The binding site on DinB, a bacterial damage-inducible protein, mixes aromatic rings and histidines with charges of both signs, spread over helices and loops. A nanobody must cover the nonpolar patches while offering partners to the polar groups it shields from water.

Target sequence: MREIIIRNMKDRFNVLNELAKSLTQEQFCSKLDVPKSKSVEEHLWCIIGARESYFRALLAGQWQGFHCSLADDSDQSNYERALQETQARFDRVLCDVHWSESTEKLLASLYEHEVMHEGQMIRLVYGLGLEMPQSSQWA

Starting nanobody: QVQLQESGGGLVQAGGSLRLSCAASGSSGSFYFQTWYRQAPGKQREWVATMNIFGREKYASSVEGRFTLSRDNAKNTVYLQMNSLKPEDTAVYYCNLGYRRRQYWGQGTQVTVSS

Predicted starting complex, target first:
Amino acid sequence: MREIIIRNMKDRFNVLNELAKSLTQEQFCSKLDVPKSKSVEEHLWCIIGARESYFRALLAGQWQGFHCSLADDSDQSNYERALQETQARFDRVLCDVHWSESTEKLLASLYEHEVMHEGQMIRLVYGLGLEMPQSSQWA
Amino acid sequence: QVQLQESGGGLVQAGGSLRLSCAASGSSGSFYFQTWYRQAPGKQREWVATMNIFGREKYASSVEGRFTLSRDNAKNTVYLQMNSLKPEDTAVYYCNLGYRRRQYWGQGTQVTVSS
Repeated sequence: MREIIIRNMKDRFNVLNELAKSLTQEQFCSKLDVPKSKSVEEHLWCIIGARESYFRALLAGQWQGFHCSLADDSDQSNYERALQETQARFDRVLCDVHWSESTEKLLASLYEHEVMHEGQMIRLVYGLGLEMPQSSQWA
Repeated sequence: QVQLQESGGGLVQAGGSLRLSCAASGSSGSFYFQTWYRQAPGKQREWVATMNIFGREKYASSVEGRFTLSRDNAKNTVYLQMNSLKPEDTAVYYCNLGYRRRQYWGQGTQVTVSS
């Protein structure tokens, strides 16, 4: 189970890296005209913050709250860098985790959180008249 | 500018209940998530409960089954219902809300549980 989740997480990293690079600044910040719509930027803020927070939780063995390191004035290149940096950090964190039922649940929660955001971003991207990256087209 | 105001703290007997409120001003929408922390005198702040952007709830083991998160988006207010209170729940409670790529903190509200 754990090995499968880790492999699937890496696929999610690749999709989001490609998506973030493929958009113009305007598209990156665009929302749909529906209630509670969020832009790719707003989704990625939550995703990056969750990665950072779950990495801390995995190392500590328990959830310790949410924090996102991206400042309010971060631009698209800051988001692209943070996606790559958190992807690289994931591999290092996995080496240091003390695996238990609690930390496996935390890993599963991280994966669930990313997949749910990606699902909402797929609707957003298609609603903007755009295509998802080729790496996600079979999802 | 979003500003948060906690309320609902106070002195209560062990076994009692309190409902903390965290009202936001300067926003016009639903919050992405809510988190509650608490800090007892001389101790580090600790996480209590989170409701994430998808409505999934997580609780610290010390409060699970006794504390419940809720929200009223029309009033821009989030709540922490605290039941079966114990003296060890005594602390200043802080709300933290996510909104439009920022997190906002309240000033805190004191909860004191006497035995």

All structures here are predicted, and every outcome comes from comparing computed interfaces rather than from experiment. Numbering runs sequentially along each chain, without an antibody numbering scheme. Every mutation is made in the binder, on the best design so far, called the template.

## Gln103 to Glu

The first variant changes Gln103 to Glu in CDR3 and ranks far higher than the starting design. The glutamine lies against target Trp45 and Phe66 and hydrogen bonds to the Phe66 backbone. Glutamate keeps the Trp45 contact but moves along the target loop, touching His67 and hydrogen bonding to both that residue and the Cys68 backbone. A carboxylate, which accepts hydrogen bonds at both oxygens, probably suits these partners better than an amide. This variant becomes the template.

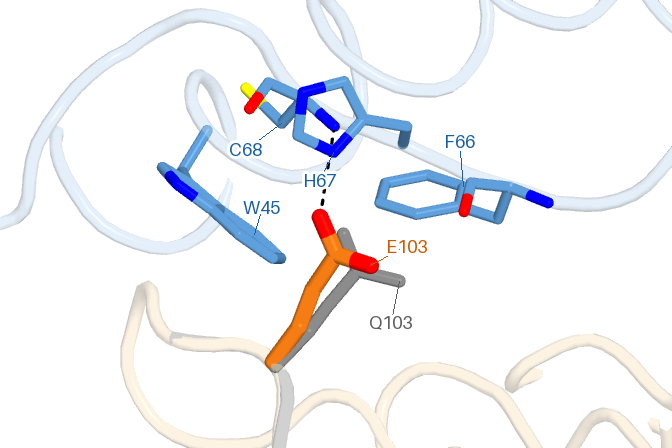
Gln103 to Glu near target Trp45, Phe66, His67 and Cys68, with the old side chain gray, the new one orange and target residues blue. In every panel, a dashed line is a polar contact in that particular model; the text follows the consensus of the predictions, so the two can differ.

## Ser30 to Pro

Ser30 to Pro, in CDR1, ranks lower. Serine only grazes target Lys36 and Lys38, whereas proline rests against Lys36. The closer contact does not explain the decline, though proline's restricted backbone may fit this loop poorly. Serine stays.

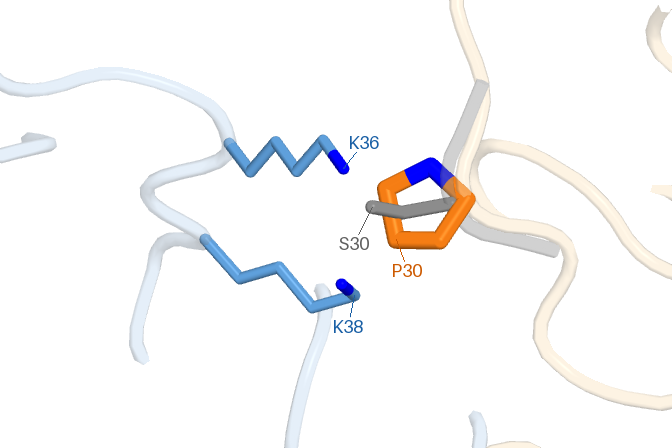
Ser30 to Pro beside target Lys36 and Lys38.

## Arg101 to Glu

With Arg101 to Glu in CDR3, the design ranks far lower. The arginine lies along target Glu41, Glu42, Trp45 and Asp72, forms a salt bridge with Glu41, and hydrogen bonds to Tyr79 and the Asp72 backbone. The variant cannot be placed on the target reliably, so its contacts are unknown. Repulsion from the three nearby acids is the likely cause, and arginine is kept.

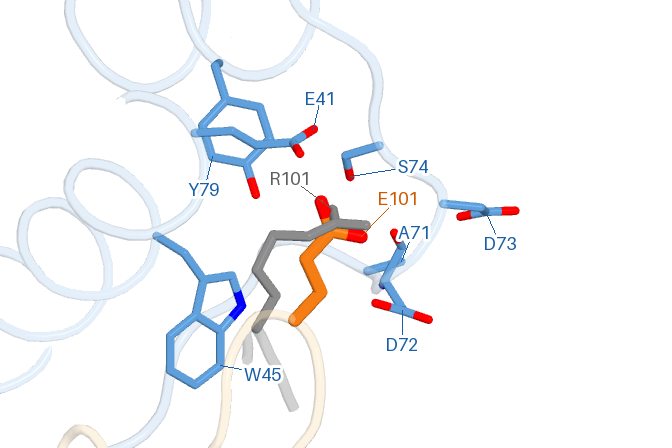
Arg101 to Glu, overlaid on the template's pose, with target residues including Glu41, Trp45, Asp72 and Tyr79.

## Glu103 to Phe

Changing Glu103 to Phe gives a variant that ranks far lower. Its binding mode is too uncertain to interpret. A phenyl ring cannot replace glutamate's hydrogen bonds to target His67 and the Cys68 backbone, which plausibly contributes. Glu103 remains.

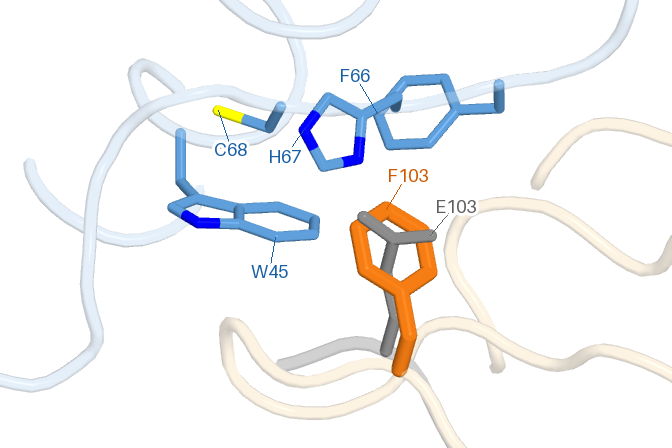
Glu103 to Phe near target Trp45, Phe66, His67 and Cys68.

## Ile53 to Tyr

Ile53 to Tyr, in CDR2, leaves the ranking about level. Isoleucine makes only glancing contact with target Lys38 and His117. Tyrosine settles against both, reaches Gln120 and hydrogen bonds to it. These additions bring no clear benefit, for reasons the contacts do not reveal, so the template keeps isoleucine.

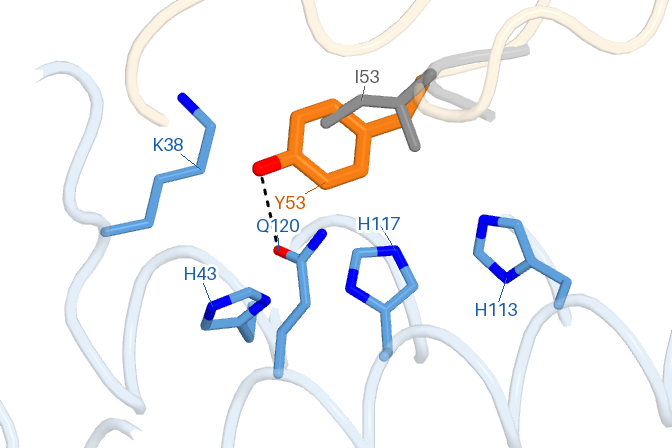
Ile53 to Tyr among target residues including Lys38, His117 and Gln120.

## Lys58 to His

The variant with Lys58 to His in CDR2 ranks higher. Lysine touches target Tyr54 and Trp63 and hydrogen bonds to Ser109, while histidine retains only the Trp63 contact. A flat, mostly neutral ring may suit this aromatic patch better than a flexible cation.

The gain could also be indirect. Binder Ile53, Phe54 and Arg100 pick up target Met116, Glu112 and Glu42, respectively, as a few other contacts disappear. His58 joins Glu103 in the template.

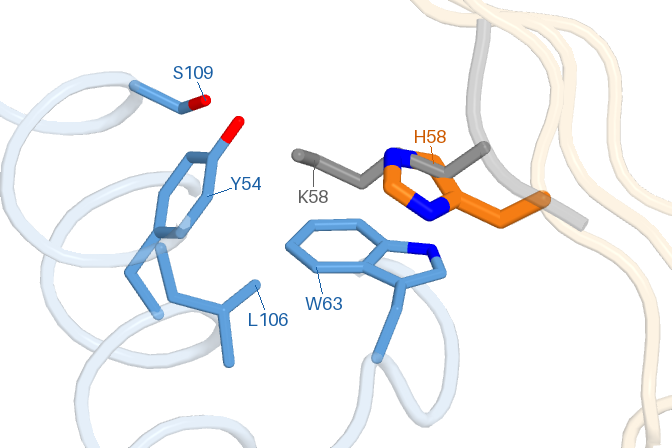
Lys58 to His with target Tyr54, Trp63, Leu106 and Ser109.

## Phe33 to Trp

Enlarging Phe33 to Trp in CDR1 ranks lower. Phenylalanine touches just target Phe66 in this template, but tryptophan also reaches Cys46, Ala50, Tyr54, Trp63 and His113. Nearby, binder Tyr32 loses its hydrogen bond to the target Glu42 backbone, although binder Arg100 gains one to the target Ser37 backbone. The larger ring may crowd its neighbors, and touching more residues need not mean fitting better. Phe33 stays.

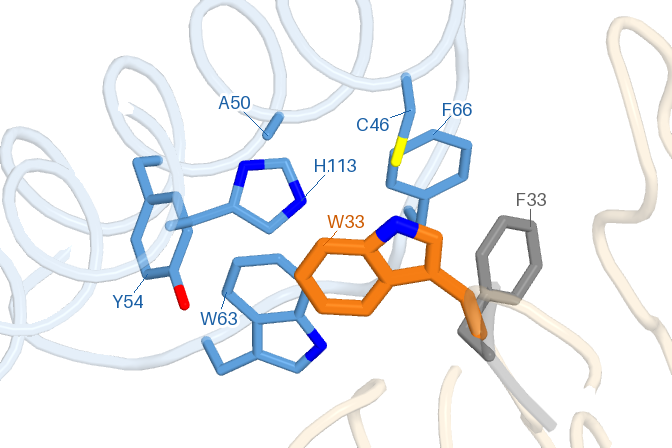
Phe33 to Trp amid target Cys46, Ala50, Tyr54, Trp63, Phe66 and His113.

## His58 to Phe

His58 to Phe ranks about the same as the template. Either ring lies against target Trp63, which suggests that a flat surface matters more here than histidine's nitrogens. Histidine is retained.

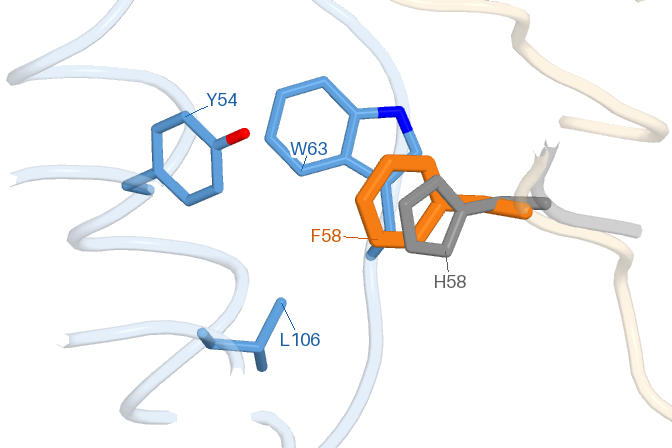
His58 to Phe near target Tyr54, Trp63 and Leu106.

## Glu103 to Trp

A variant carrying Glu103 to Trp ranks far lower. Tryptophan covers target Trp45 and Phe66 but gives up the hydrogen bonds to His67 and the Cys68 backbone. Binder Phe33 gains contacts, while binder Trp47, Ile53 and Phe54 each lose one. Aromatic packing seems a poor exchange for the polar bonds, and glutamate stays.

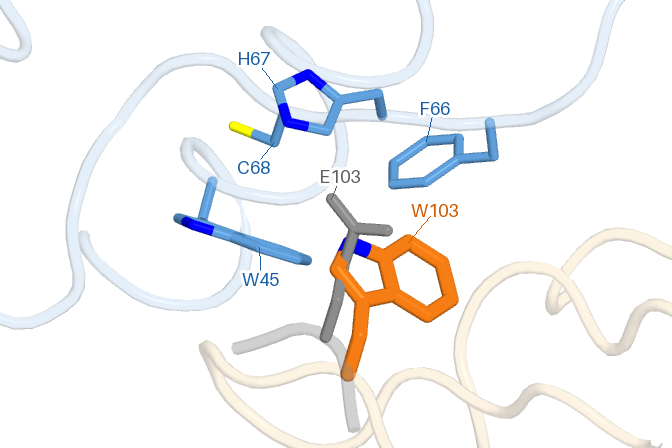
Glu103 to Trp beside target Trp45, Phe66, His67 and Cys68.

## Arg101 to Leu

Mutating Arg101 to Leu ranks lower. Leucine fills a similar space against target Glu41, Glu42, Trp45 and Asp72, and the binder's backbone hydrogen bond to Trp45 survives. Gone are the salt bridge to Glu41 and the hydrogen bonds to target Tyr79 and the backbone of Asp72 and Ser74. Shape alone appears insufficient among these acids, so the template is unchanged.

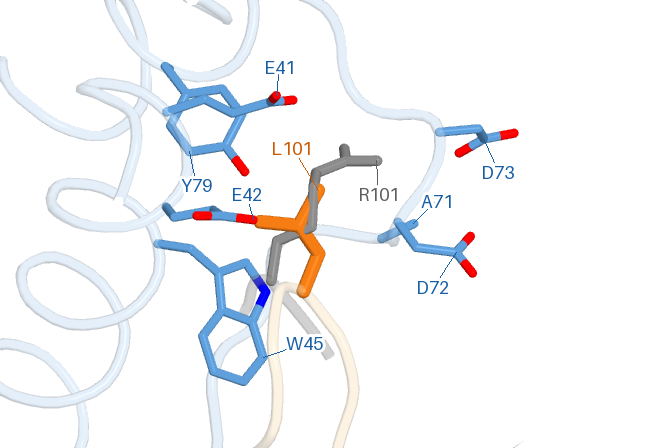
Arg101 to Leu with target residues including Glu41, Glu42, Trp45, Asp72 and Tyr79.

## Glu103 to Tyr

For Glu103 to Tyr, the ranking is far lower. Tyrosine contacts target Trp45, Phe66 and His67 and preserves a hydrogen bond to the Cys68 backbone, but not the one to His67. Binder Trp47 also loses touch with target Gln64 amid other shifts. All three aromatic replacements fare badly, suggesting that the position needs glutamate's slim shape, its charge, or both. Glu103 is kept.

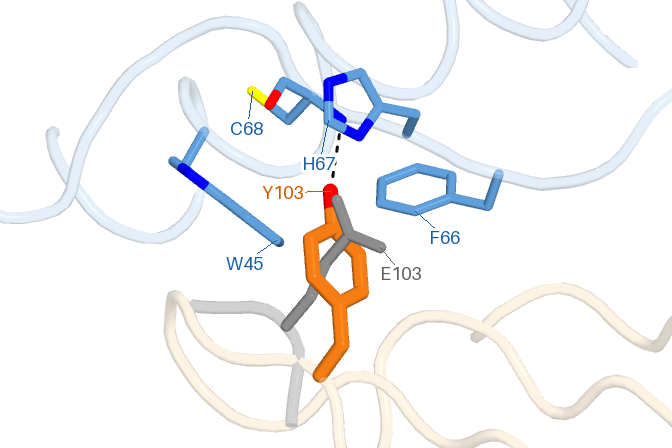
Glu103 to Tyr against target Trp45, Phe66, His67 and Cys68.

## Arg101 to Pro

Arg101 to Pro ranks far lower than the template. Proline touches only target Asp72, and the nanobody shifts on the target, with binder Trp47 leaving target Gln64 and Gly65. Like leucine, proline loses the Glu41 salt bridge, but it also loses the backbone hydrogen bond to target Trp45. Its lack of a backbone NH and its rigid ring may explain the steeper fall. Arginine remains.

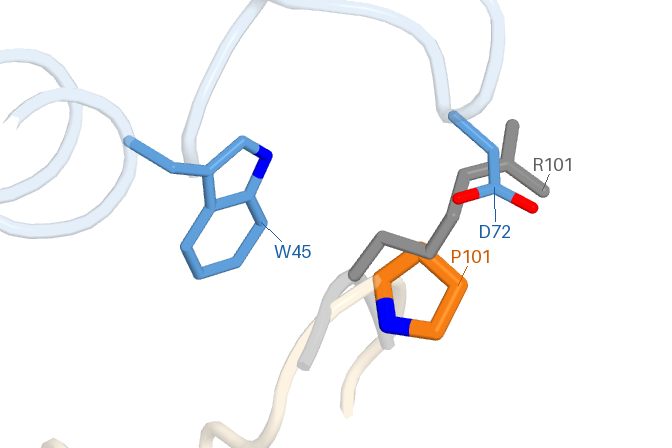
Arg101 to Pro near target Trp45 and Asp72, with the template overlaid on the new pose.

## Ser28 to Ile

In CDR1, Ser28 to Ile ranks lower. Serine just brushes target Lys36, and isoleucine finds no lasting partner. Binder Tyr32 loses its hydrogen bond to the target Glu42 backbone, while binder Arg101 gains contact with Glu42. The cause is unclear, though a branched, nonpolar side chain might disturb the loop. Ser28 stays.

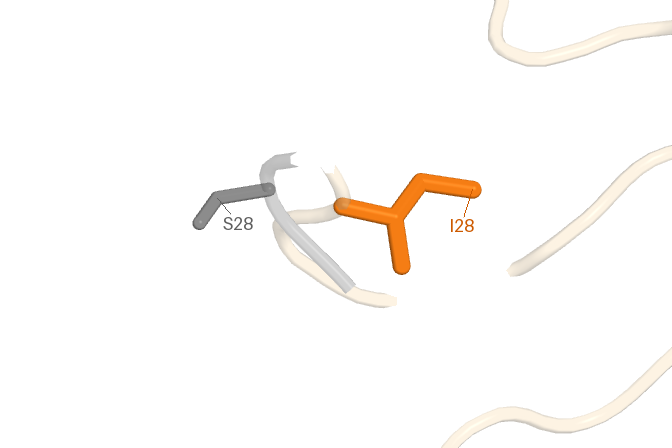
Ser28 to Ile, with no target residue close enough to be drawn.

## Tyr32 to Asp

Replacing a CDR1 ring, Tyr32 to Asp, ranks higher. Tyrosine lies against target Lys38, Trp45 and Cys46 and hydrogen bonds to the Glu42 backbone. Aspartate keeps the Cys46 contact and forms a salt bridge with Lys38, a charge pairing that probably outweighs the lost packing.

Binder Phe33 now reaches target Trp45, and binder Asn52 and Phe54 meet target His113 and His117, although some other contacts lapse. Asp32 enters the template alongside His58 and Glu103.

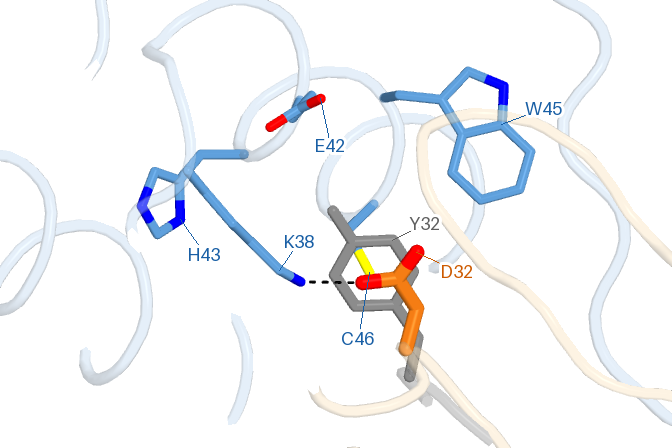
Tyr32 to Asp with target Lys38, Glu42, His43, Trp45 and Cys46.

## Asp32 to Glu

Lengthening Asp32 to Glu ranks lower. Glutamate keeps the salt bridge to target Lys38 and the Cys46 contact and adds Trp45, while binder Arg101 loses its packing against target Asp72. Since the charge is identical, the extra methylene may make the fit less exact or cost more flexibility on binding. Aspartate is retained.

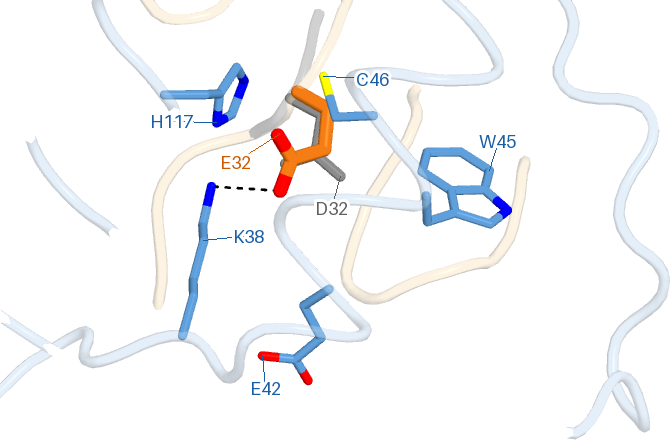
Asp32 to Glu near target Lys38, Glu42, Trp45, Cys46 and His117.

## Arg101 to Lys

The ranking hardly moves with Arg101 to Lys. Lysine no longer packs against target Asp72, but it preserves the Glu41 salt bridge, the packing along Glu41, Glu42 and Trp45, and the hydrogen bonds to Trp45 and the Asp72 backbone. Taken with glutamate, leucine and proline, this points to a need for a long, positive side chain. The template keeps arginine.

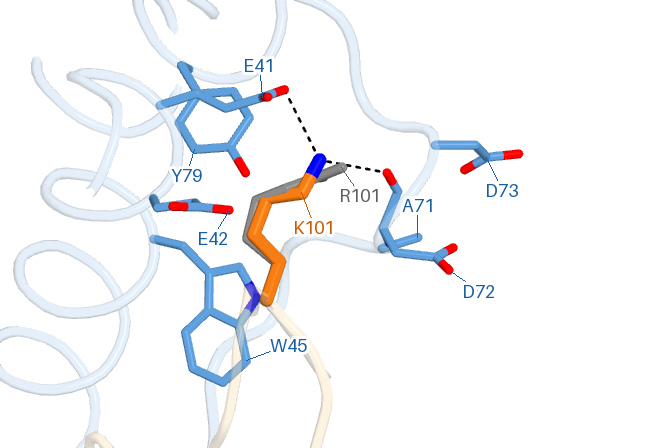
Arg101 to Lys among target residues including Glu41, Glu42, Trp45 and Asp72.

## Arg56 to Glu

Arg56 to Glu, in CDR2, ranks far lower. Arginine rests on target Ser109 and forms a salt bridge with Glu112. Glutamate hydrogen bonds to Ser109 but puts a negative charge beside Glu112, and binder Asn52 and His58 lose contact with target His113 and Tyr54. Turning attraction into repulsion most likely drives the drop. Arg56 stays.

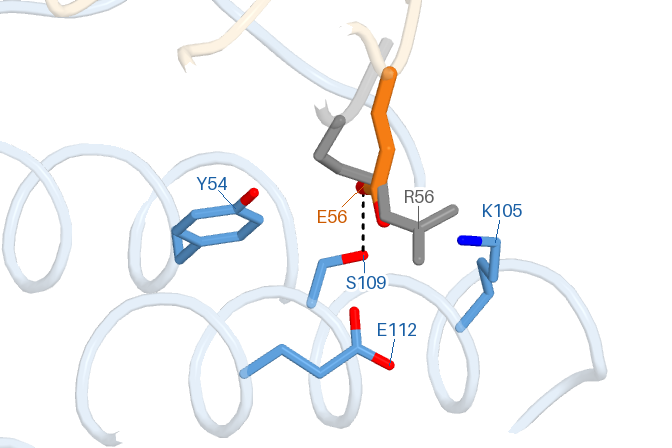
Arg56 to Glu with target Tyr54, Lys105, Ser109 and Glu112.

## Arg102 to Lys

With Arg102 to Lys in CDR3, the variant ranks roughly level with the template. Both side chains lie against target Asp72 and form a salt bridge with it, so either cation seems to serve. Arginine is kept.

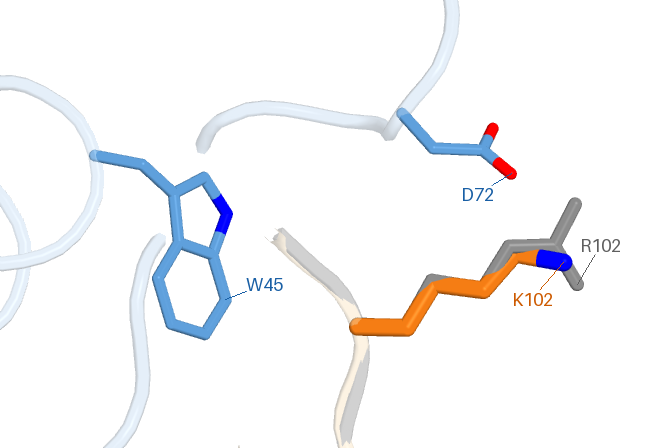
Arg102 to Lys near target Trp45 and Asp72.

## What this target wants

The best design combines Gln103 to Glu, Lys58 to His and Tyr32 to Asp. It ranks far higher than the start, and its interface is predicted with confidence.

Final nanobody: QVQLQESGGGLVQAGGSLRLSCAASGSSGSFDFQTWYRQAPGKQREWVATMNIFGREHYASSVEGRFTLSRDNAKNTVYLQMNSLKPEDTAVYYCNLGYRRREYWGQGTQVTVSS

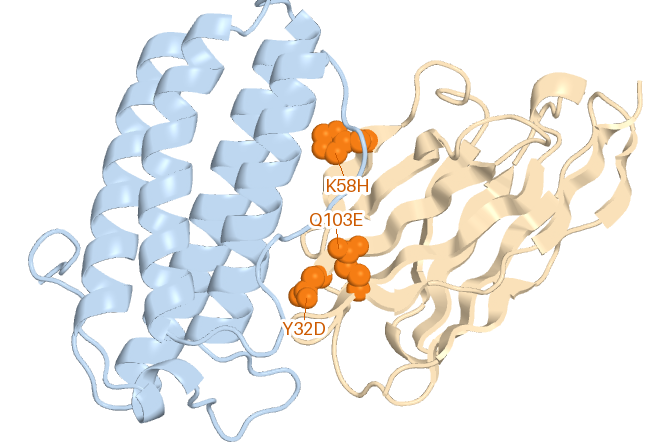
The final complex, with the target pale blue, the binder pale orange and the side chains that differ from the start as orange spheres.

The predictions favor charges matched to their local partners. Binder position 103 prefers glutamate, hydrogen bonded to target His67, and position 32 prefers a short aspartate opposite target Lys38. Positions 101 and 102 take arginine or lysine, facing target Glu41 and Asp72, while Arg56 pairs with target Glu112.

The modelled packing calls for rings of moderate size: histidine or phenylalanine at binder position 58 against target Trp63, and phenylalanine at 33 against target Trp45 and Phe66. Binder Trp47 on target Trp63 and Gln64, and binder Phe54 on target His113, Met116, His117 and Gln120, also contribute contacts, though neither was varied.

The predictions disfavor glutamate at binder positions 56 and 101, leucine or proline at 101, aromatic rings at 103, and extra bulk at 32 and 33. At the edge of CDR1, they prefer the original serines to isoleucine at 28 or proline at 30.